# Fitting a nanobody to the mannitol transporter IIBC component

This site poses a problem of mixed chemistry. Methionine, leucine and valine side chains lie close to lysines, an arginine and acidic residues, so a binder has to cover greasy surface without stranding the charges nearby. The target was a sequence from the mannitol-specific phosphotransferase system IIBC component of Actinomadura luteofluorescens, and the binder was a nanobody. All structures and binding outcomes here were computed, and none came from an experiment.

Target sequence: MNGKDIRKLVIACDAGMGSSVMLAGQLRKALRKQDVAVEHTPVDAIPADADVVVCHTGLAARARRGAGGTPVIPFEVYLGDPAVDRLVKAIKDGGEVDA

Starting nanobody: QVQLQESGGGLVMTGGSLRLSCAVSGRIDDNYIMAWFRQAPGKEREFVSGMELRDGITYSADSVKDRFTISRDKTKNTVYLQMNSLKPEDTAVYYCAAFQEADEDSTDGLFAKRYWGQGTQVTVSS

In silico complex, binder last:
């Protein structure tokens, strides 16, 4: 999937995680000029219309089971993780997004 | 250039309190996030708490949310982490970090620049 085709980015999380709210806010700010909706949802409730899913590595297996064929991008650190930076760059530049 | 120097670490008993300081050398503007991270032995570095300098909005990891508070003294160019009700699980090296937000027109990721301090050890004994 090319990053320019992403319209819905979903952060999959455990319920009540404040760090996912922070990450969503940072992503919305960085992608403000892109036509991309950023949502955070429980890992067991990933919407079928998500174009990409982002989650902590501890949730990646659960997210992949719930995401169907949608790419799942795991990260280890809620702020500053290179995986998130690469995703943002791909969305802005039209690079490939791999799970 | 931005340089960060942590201080205030040490040994403290369970239930105790400690305040870490991060002295900032150089200019940081409203488009920065100041943050604390920690790394326990054998574990990955993890986010602890952060502050958006533009509006003072703060975030904390769930494990420390009710116990740790990030704050800033702009006149001293210093960021603090107040740690209360300390537990042995809080034992780690604590790092101060500064993240410059990327311009929305930039092709950078979330951040254009990242700066890290050297770290300060916090040890919480039973």
């Amino acid at each position: 999937m090319n990053g320019k085709d992403i319209r819905k980015l979903v952060i999959a999380c455990d319920a009540g995680m404040g760090s996912s709210v922070m990450l969503a806010g940072q992503l919305r700010k960085a992608l403000r000029k892109q036509d991309v909706a950023v949502e955070h949802t429980p890992v067991d409730a990933i919407p079928a219309d998500a174009d990409v899913v982002v989650c902590h590595t501890g949730l990646a297996a659960r997210a992949r089971r719930g995401a169907g064929g949608t790419p799942v991008i795991p990260f280890e650190v809620y702020l500053g993780d290179p995986a998130v930076d690469r995703l943002v760059k791909a969305i802005k530049d039209g690079g490939e997004v791999d799970a | 250039q931005v340089q960060l120097q942590e201080s205030g670490g040490g040994l403290v008993m369970t239930g105790g309190s400690l305040r870490l300081s991060c002295a900032v050398s150089g200019r940081i503007d409203d488009n920065y996030i100041m943050a604390w991270f920690r790394q326990a032995p054998g574990k990955e570095r993890e986010f602890v708490s952060g502050m958006e300098l533009r509006d003072g909005i703060t975030y904390s990891a769930d494990s420390v949310k009710d116990r740790f508070t990030i704050s800033r003294d702009k006149t001293k160019n210093t960021v603090y982490l107040q740690m209360n009700s300390l537990k042995p699980e809080d034992t780690a090296v604590y790092y101060c970090a500064a993240f410059q937000e990327a311009d929305e027109d930039s092709t950078d990721g979330l951040f254009a620049k990242r700066y890290w301090g050297q770290g300060t050890q916090v040890t919480v004994s039973s």

Residues are numbered sequentially along each chain, without an antibody numbering scheme. In the starting model, the nanobody's framework, CDR1 and CDR2 met the target around helical residues M22 and Q26 and the loop bearing V77 and L79. CDR3 also reached that loop, along with target K29, R32, K33 and the helix carrying D85.

## 1. G109→F

With G109→F in CDR3, predicted binding came out weaker than for the starting design. The glycine had only grazed target D85, V88, K89 and K92, and the phenylalanine candidate could not be placed with confidence. There may have been too little room for a ring against that helix. The starting design remained the running best.

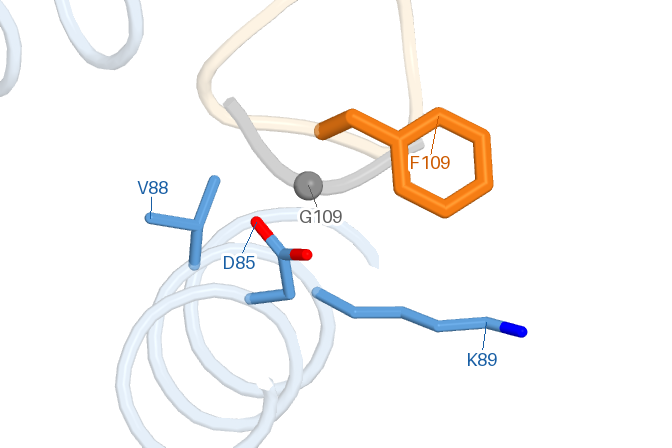
Binder G109→F near target D85, V88 and K89, with the old side chain gray, the new one orange and target residues blue. Dashes in these pictures mark polar contacts in a single prediction; the text follows the consensus of the predictions, so the two can differ.

## 2. S106→T/R114→K

The binder was changed in CDR3 by S106→T/R114→K, and predicted binding improved. Arginine 114 had formed a salt bridge with target D85. Lysine kept it, and also lay against target G80 and hydrogen-bonded to its backbone. T106 had no persistent contact, whereas the serine had made a backbone hydrogen bond to target K92. The lysine's fit offered a plausible explanation, although the mutations were not separated. Both were carried forward.

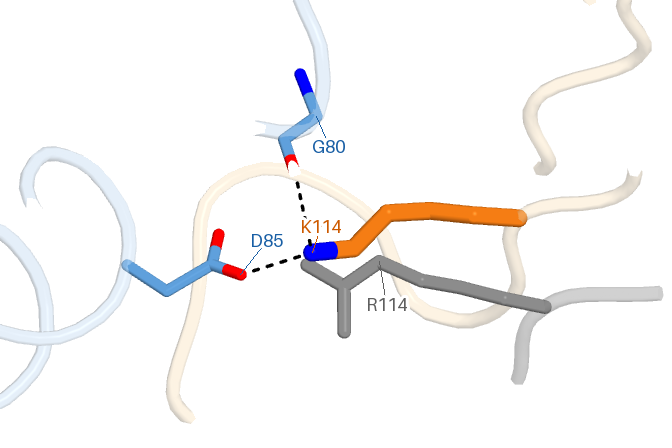
Binder R114→K with target G80 and D85.

## 3. F111→R

When F111→R was introduced in CDR3, the model gave much looser binding. The phenylalanine had rested on target Q26 and L79, while arginine found no stable partner. Trading a hydrophobic ring for a charge probably suited the leucine surface poorly. Backbone hydrogen bonds from CDR3 to target K89 and K92 also disappeared, and the mutation was dropped.

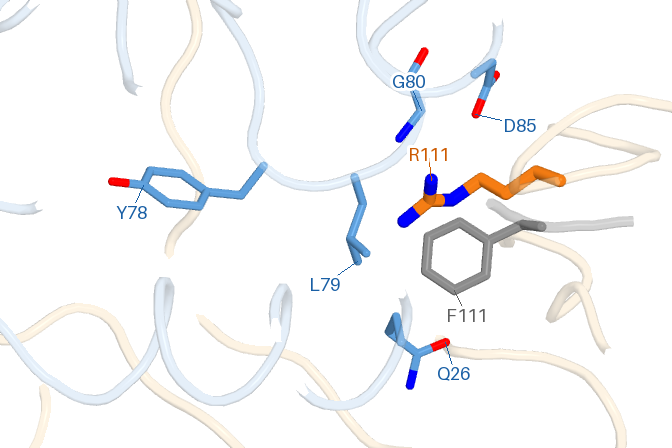
Binder F111→R with target Q26, Y78, L79, G80 and D85.

## 4. E104→N/L110→Y/F111→L

With E104→N/L110→Y/F111→L, all in CDR3, computed binding fell below that of the running best. N104 gave up the salt bridge to target R32, though it hydrogen-bonded to the backbone of target K29. Y110 spread farther than leucine, reaching target L23, V88 and the G80 backbone, while L111 kept target L79 but lost Q26. The tyrosine's broader footprint was not enough to carry the set, and no single mutation could be blamed. None was kept.

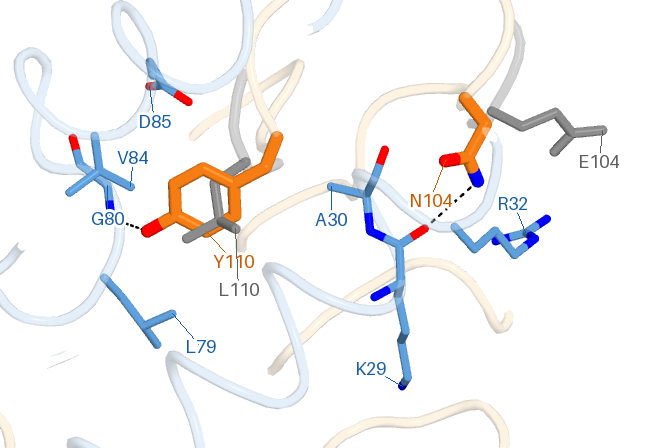
Binder L110→Y and E104→N with target K29, A30, R32, L79, G80, V84 and D85.

## 5. I33→P/L110→F

The next candidate carried I33→P/L110→F, and what followed was a large loss of predicted binding. In CDR1, I33 had covered target M22 and Q26; in CDR3, L110 had nestled among target Q26, L27, L79 and V84. No reliable arrangement of the complex emerged. Proline might have distorted CDR1, or the ring might have fitted badly, but the causes could not be told apart. Both were discarded.

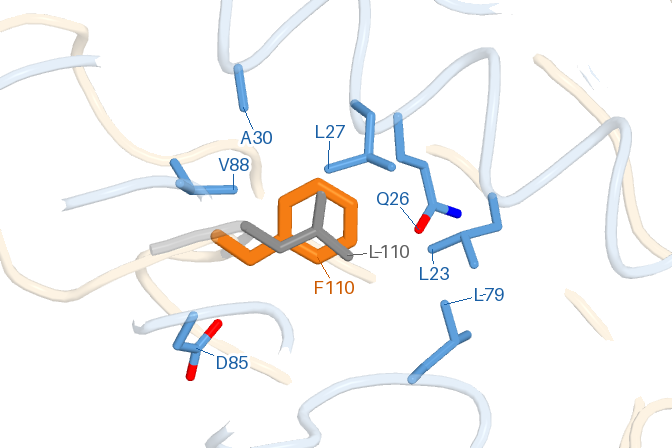
Binder L110→F with target L23, Q26, L27, A30, L79, D85 and V88.

## 6. F111→A

Introducing F111→A loosened modelled binding greatly, and it was not kept. Alanine lost the ring's contacts with target Q26 and L79 and merely brushed G80 and D85. Since alanine added no charge, this result and the arginine one together suggested that losing the hydrophobic bulk was costly in itself.

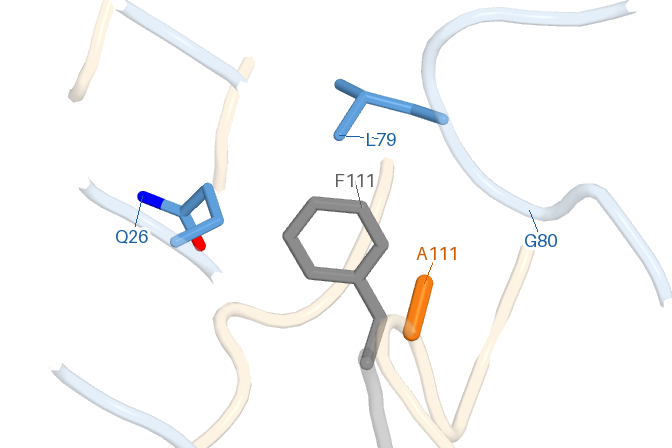
Binder F111→A with target Q26, L79 and G80.

## 7. Y59→F

With Y59→F in CDR2, predicted binding was weaker than for the running best. Tyrosine had lain against target V21 and M22, whereas phenylalanine touched M22 and L79. Binder I33 and F47 both lost hold of target M22, and F47 also left S19. The hydroxyl had no identified hydrogen bond to the target, so it may have mattered by positioning the ring and its neighbours. Tyrosine stayed.

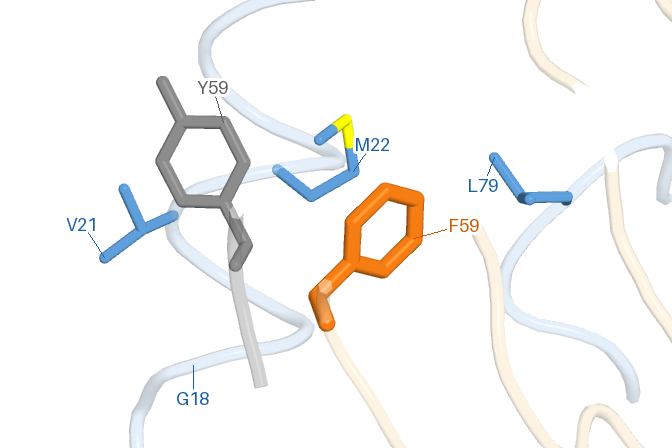
Binder Y59→F with target G18, V21, M22 and L79.

## 8. F111→Y/K114→S

CDR3 was altered by F111→Y/K114→S, and computed binding suffered. Y111 still covered target L79 and touched G80, but no longer met Q26. S114 lost the lysine's salt bridge to target D85 and its hold on G80, presumably being too short as well as uncharged. Either mutation could have contributed, and neither was retained.

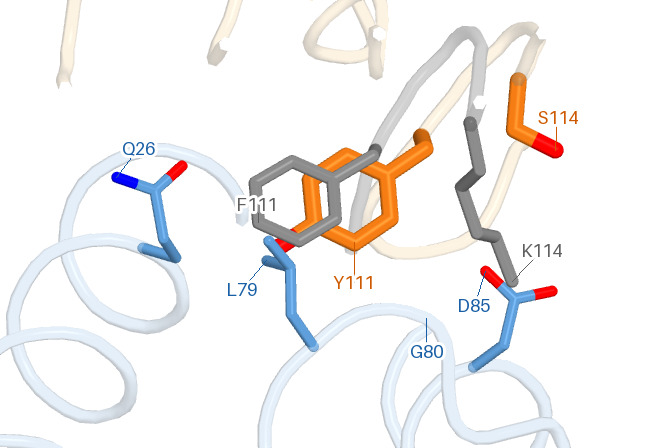
Binder F111→Y and K114→S with target Q26, L79, G80 and D85.

## 9. K114→D

When K114→D went in alone, predicted binding became far looser. Aspartate kept none of the lysine's contacts with target G80 and D85, and it put a negative charge where a positive one had paired with D85. Along with the arginine and serine variants, this pointed to a preference for a long, basic side chain. Lysine was kept.

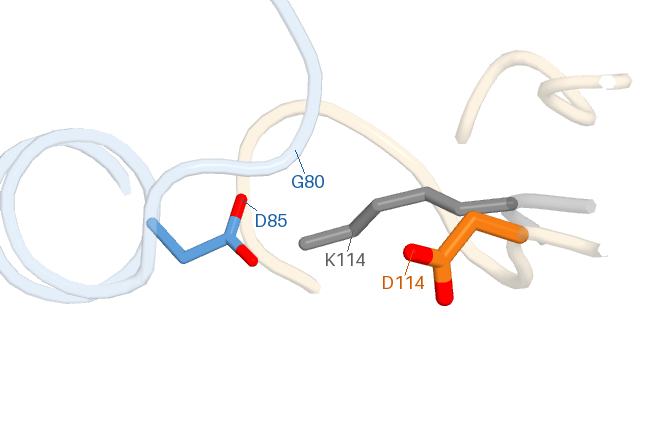
Binder K114→D with target G80 and D85.

## 10. Y59→S/E104→P/F111→T

With Y59→S/E104→P/F111→T, modelled binding came out below the running best. S59 kept target M22 and hydrogen-bonded to the G18 backbone, but lost V21. P104 lay against target R32 and K33 without the glutamate's salt bridge, and T111 left target Q26 and L79. The contacts did not explain why this set cost less than alanine at 111 alone. It was set aside.

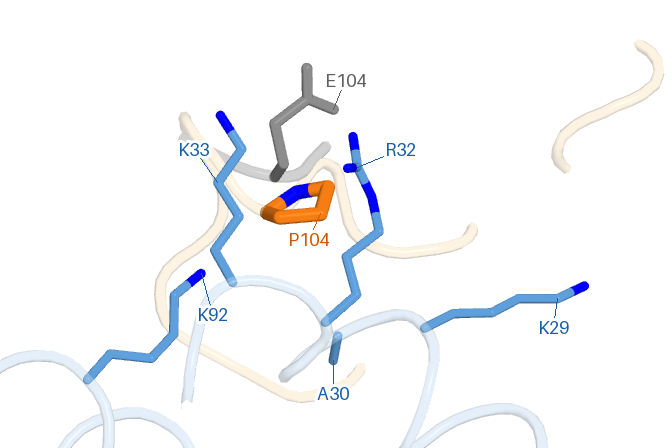
Binder E104→P with target K29, A30, R32, K33 and K92.

## 11. A35→L

The binder was changed in CDR1 by A35→L, and predicted binding rose sharply. Alanine had made no lasting contact, but leucine reached target M22. It probably filled space beside the methionine, whose flexible, nonpolar side chain suits an aliphatic partner. Binder F37 gained contact with target V77 and binder F111 with G80, although some contacts elsewhere were lost. This candidate became the running best.

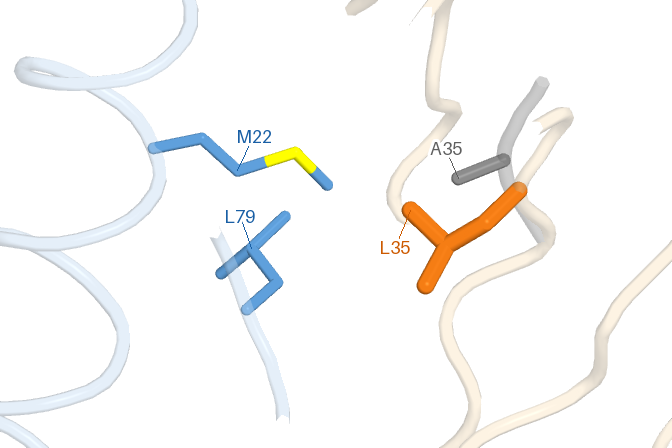
Binder A35→L with target M22 and L79.

## 12. F99→M/E104→W

Introducing F99→M/E104→W in CDR3 gave much looser computed binding. M99 settled on target L79, which the phenylalanine had only skimmed in the running best. W104 stayed against target R32 and K33 but lost the salt bridge to R32 and the backbone hydrogen bond to K92. Every candidate that replaced E104 had fared worse, hinting that its charge mattered, but each had carried other mutations. This pair was dropped too.

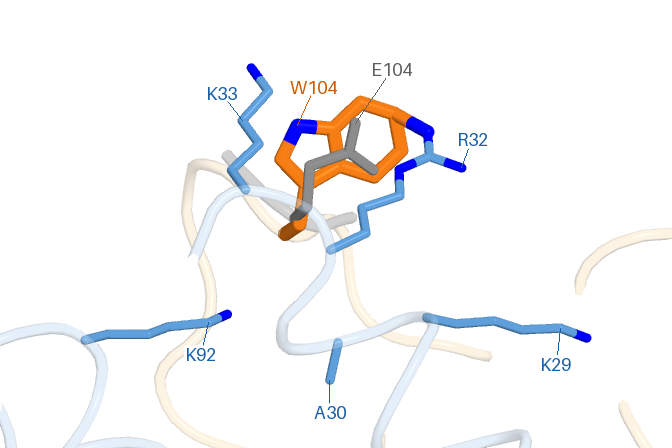
Binder E104→W with target K29, A30, R32, K33 and K92.

## 13. E52→L/D105→N/L110→V

With E52→L/D105→N/L110→V, predicted binding came out stronger than for the running best. In CDR2, L52 traded a salt bridge with target K29 for packing on M22. In CDR3, N105 lost the aspartate's salt bridge to target K33, while V110 exchanged target L27 for V84 and kept Q26 and the backbone hydrogen bond to D85. Binder L35, F37 and F99 all gained contact with target L79.

Better coverage of the hydrophobic patch may have outweighed the lost salt bridges, though no mutation could be credited alone. All three were carried forward.

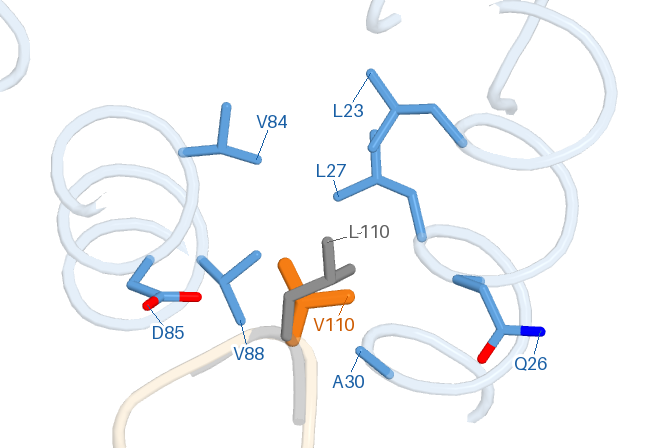
Binder L110→V with target L23, Q26, L27, A30, V84, D85 and V88.

## 14. D103→P

CDR3 was changed by D103→P, with a severe loss of predicted binding. Aspartate had only brushed target R32, and proline only brushed K92, so direct contacts explained little. Elsewhere, binder L52 lost target M22, binder Y59 lost G18, and binder E101 no longer lay against K29. Proline's constrained backbone may have reshaped the loop and shifted the whole fit. Aspartate stayed.

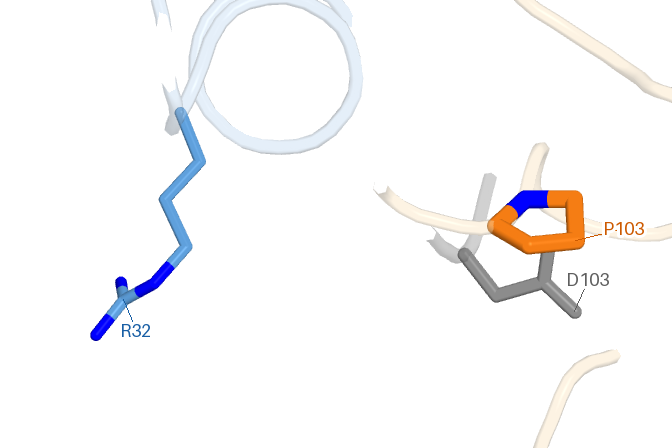
Binder D103→P with target R32.

## 15. G109→A

When G109→A was introduced, modelled binding loosened. Glycine had sat lightly by target A30, D85 and V88; alanine packed against D85, with no contacts gained or lost elsewhere. Since both a methyl group and a phenyl ring had been unfavourable, the position probably needed glycine's small size or backbone freedom. Glycine was retained.

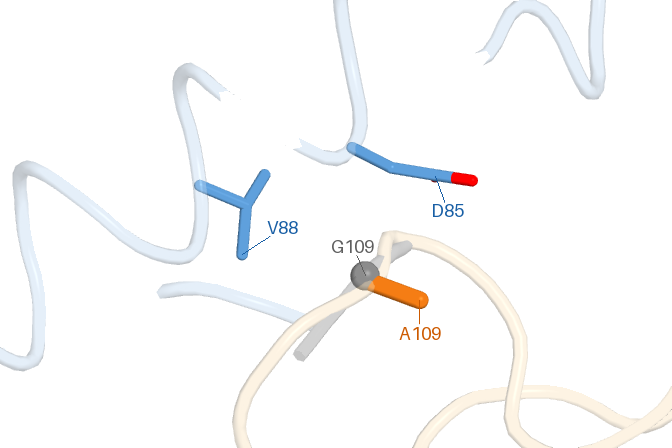
Binder G109→A with target D85 and V88.

## 16. A102→K

With A102→K in CDR3, predicted binding was far weaker than for the running best. Alanine had fitted against target A30, and the lysine candidate yielded no trustworthy placement. A long, positive side chain may have been both crowded and repelled near target K29, R32 and K33. The mutation was not kept.

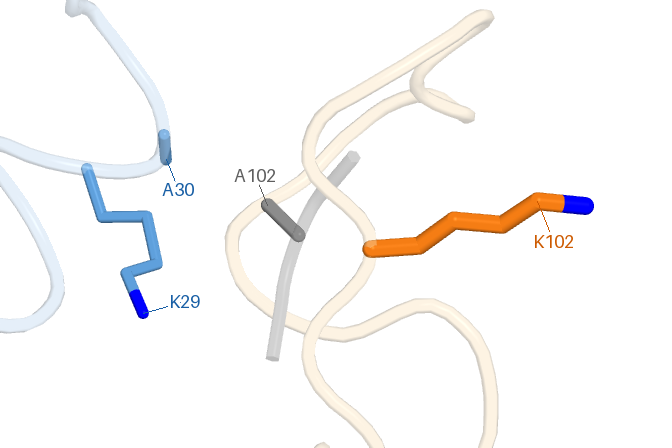
Binder A102→K with target K29 and A30.

## The final design and what the target wants

The best design overall was candidate 13, carrying A35→L/E52→L/D105→N/S106→T/L110→V/R114→K. Its predicted binding was far stronger than that of the start, and its interface was modelled with confidence.

Final nanobody: QVQLQESGGGLVMTGGSLRLSCAVSGRIDDNYIMLWFRQAPGKEREFVSGMLLRDGITYSADSVKDRFTISRDKTKNTVYLQMNSLKPEDTAVYYCAAFQEADENTTDGVFAKKYWGQGTQVTVSS

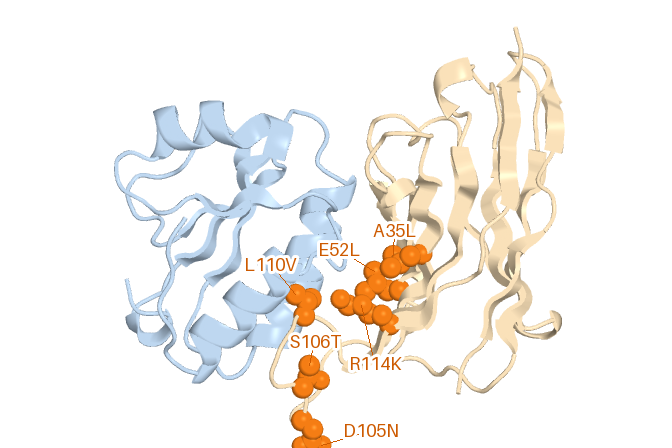
The final complex, with the target pale blue, the binder pale orange and side chains that differ from the start shown as orange spheres.

Above all, the predictions favored close hydrophobic coverage of target M22 and L79. Binder L35 touched both and had given the clearest gain from a single mutation. Binder I33, F37, F47, L52, Y59 and F99 completed that surface, with tyrosine preferred over phenylalanine at 59. Position 111 was best served by phenylalanine, spanning target Q26 and L79, and valine at 110 sufficed against target Q26 and V84.

Around this patch, the models favored selected charge pairs. The best supported was binder K114 with target D85, reinforced by a hydrogen bond to the G80 backbone. Binder E101 and E104 paired with target K29 and R32, though neither was tested alone, and the salt bridges from binder 52 and 105 could be given up in the company of L110→V.

The predictions also favored keeping binder G109 and A102 small. They argued against proline at 103, alanine or arginine at 111, and an acidic side chain at 114.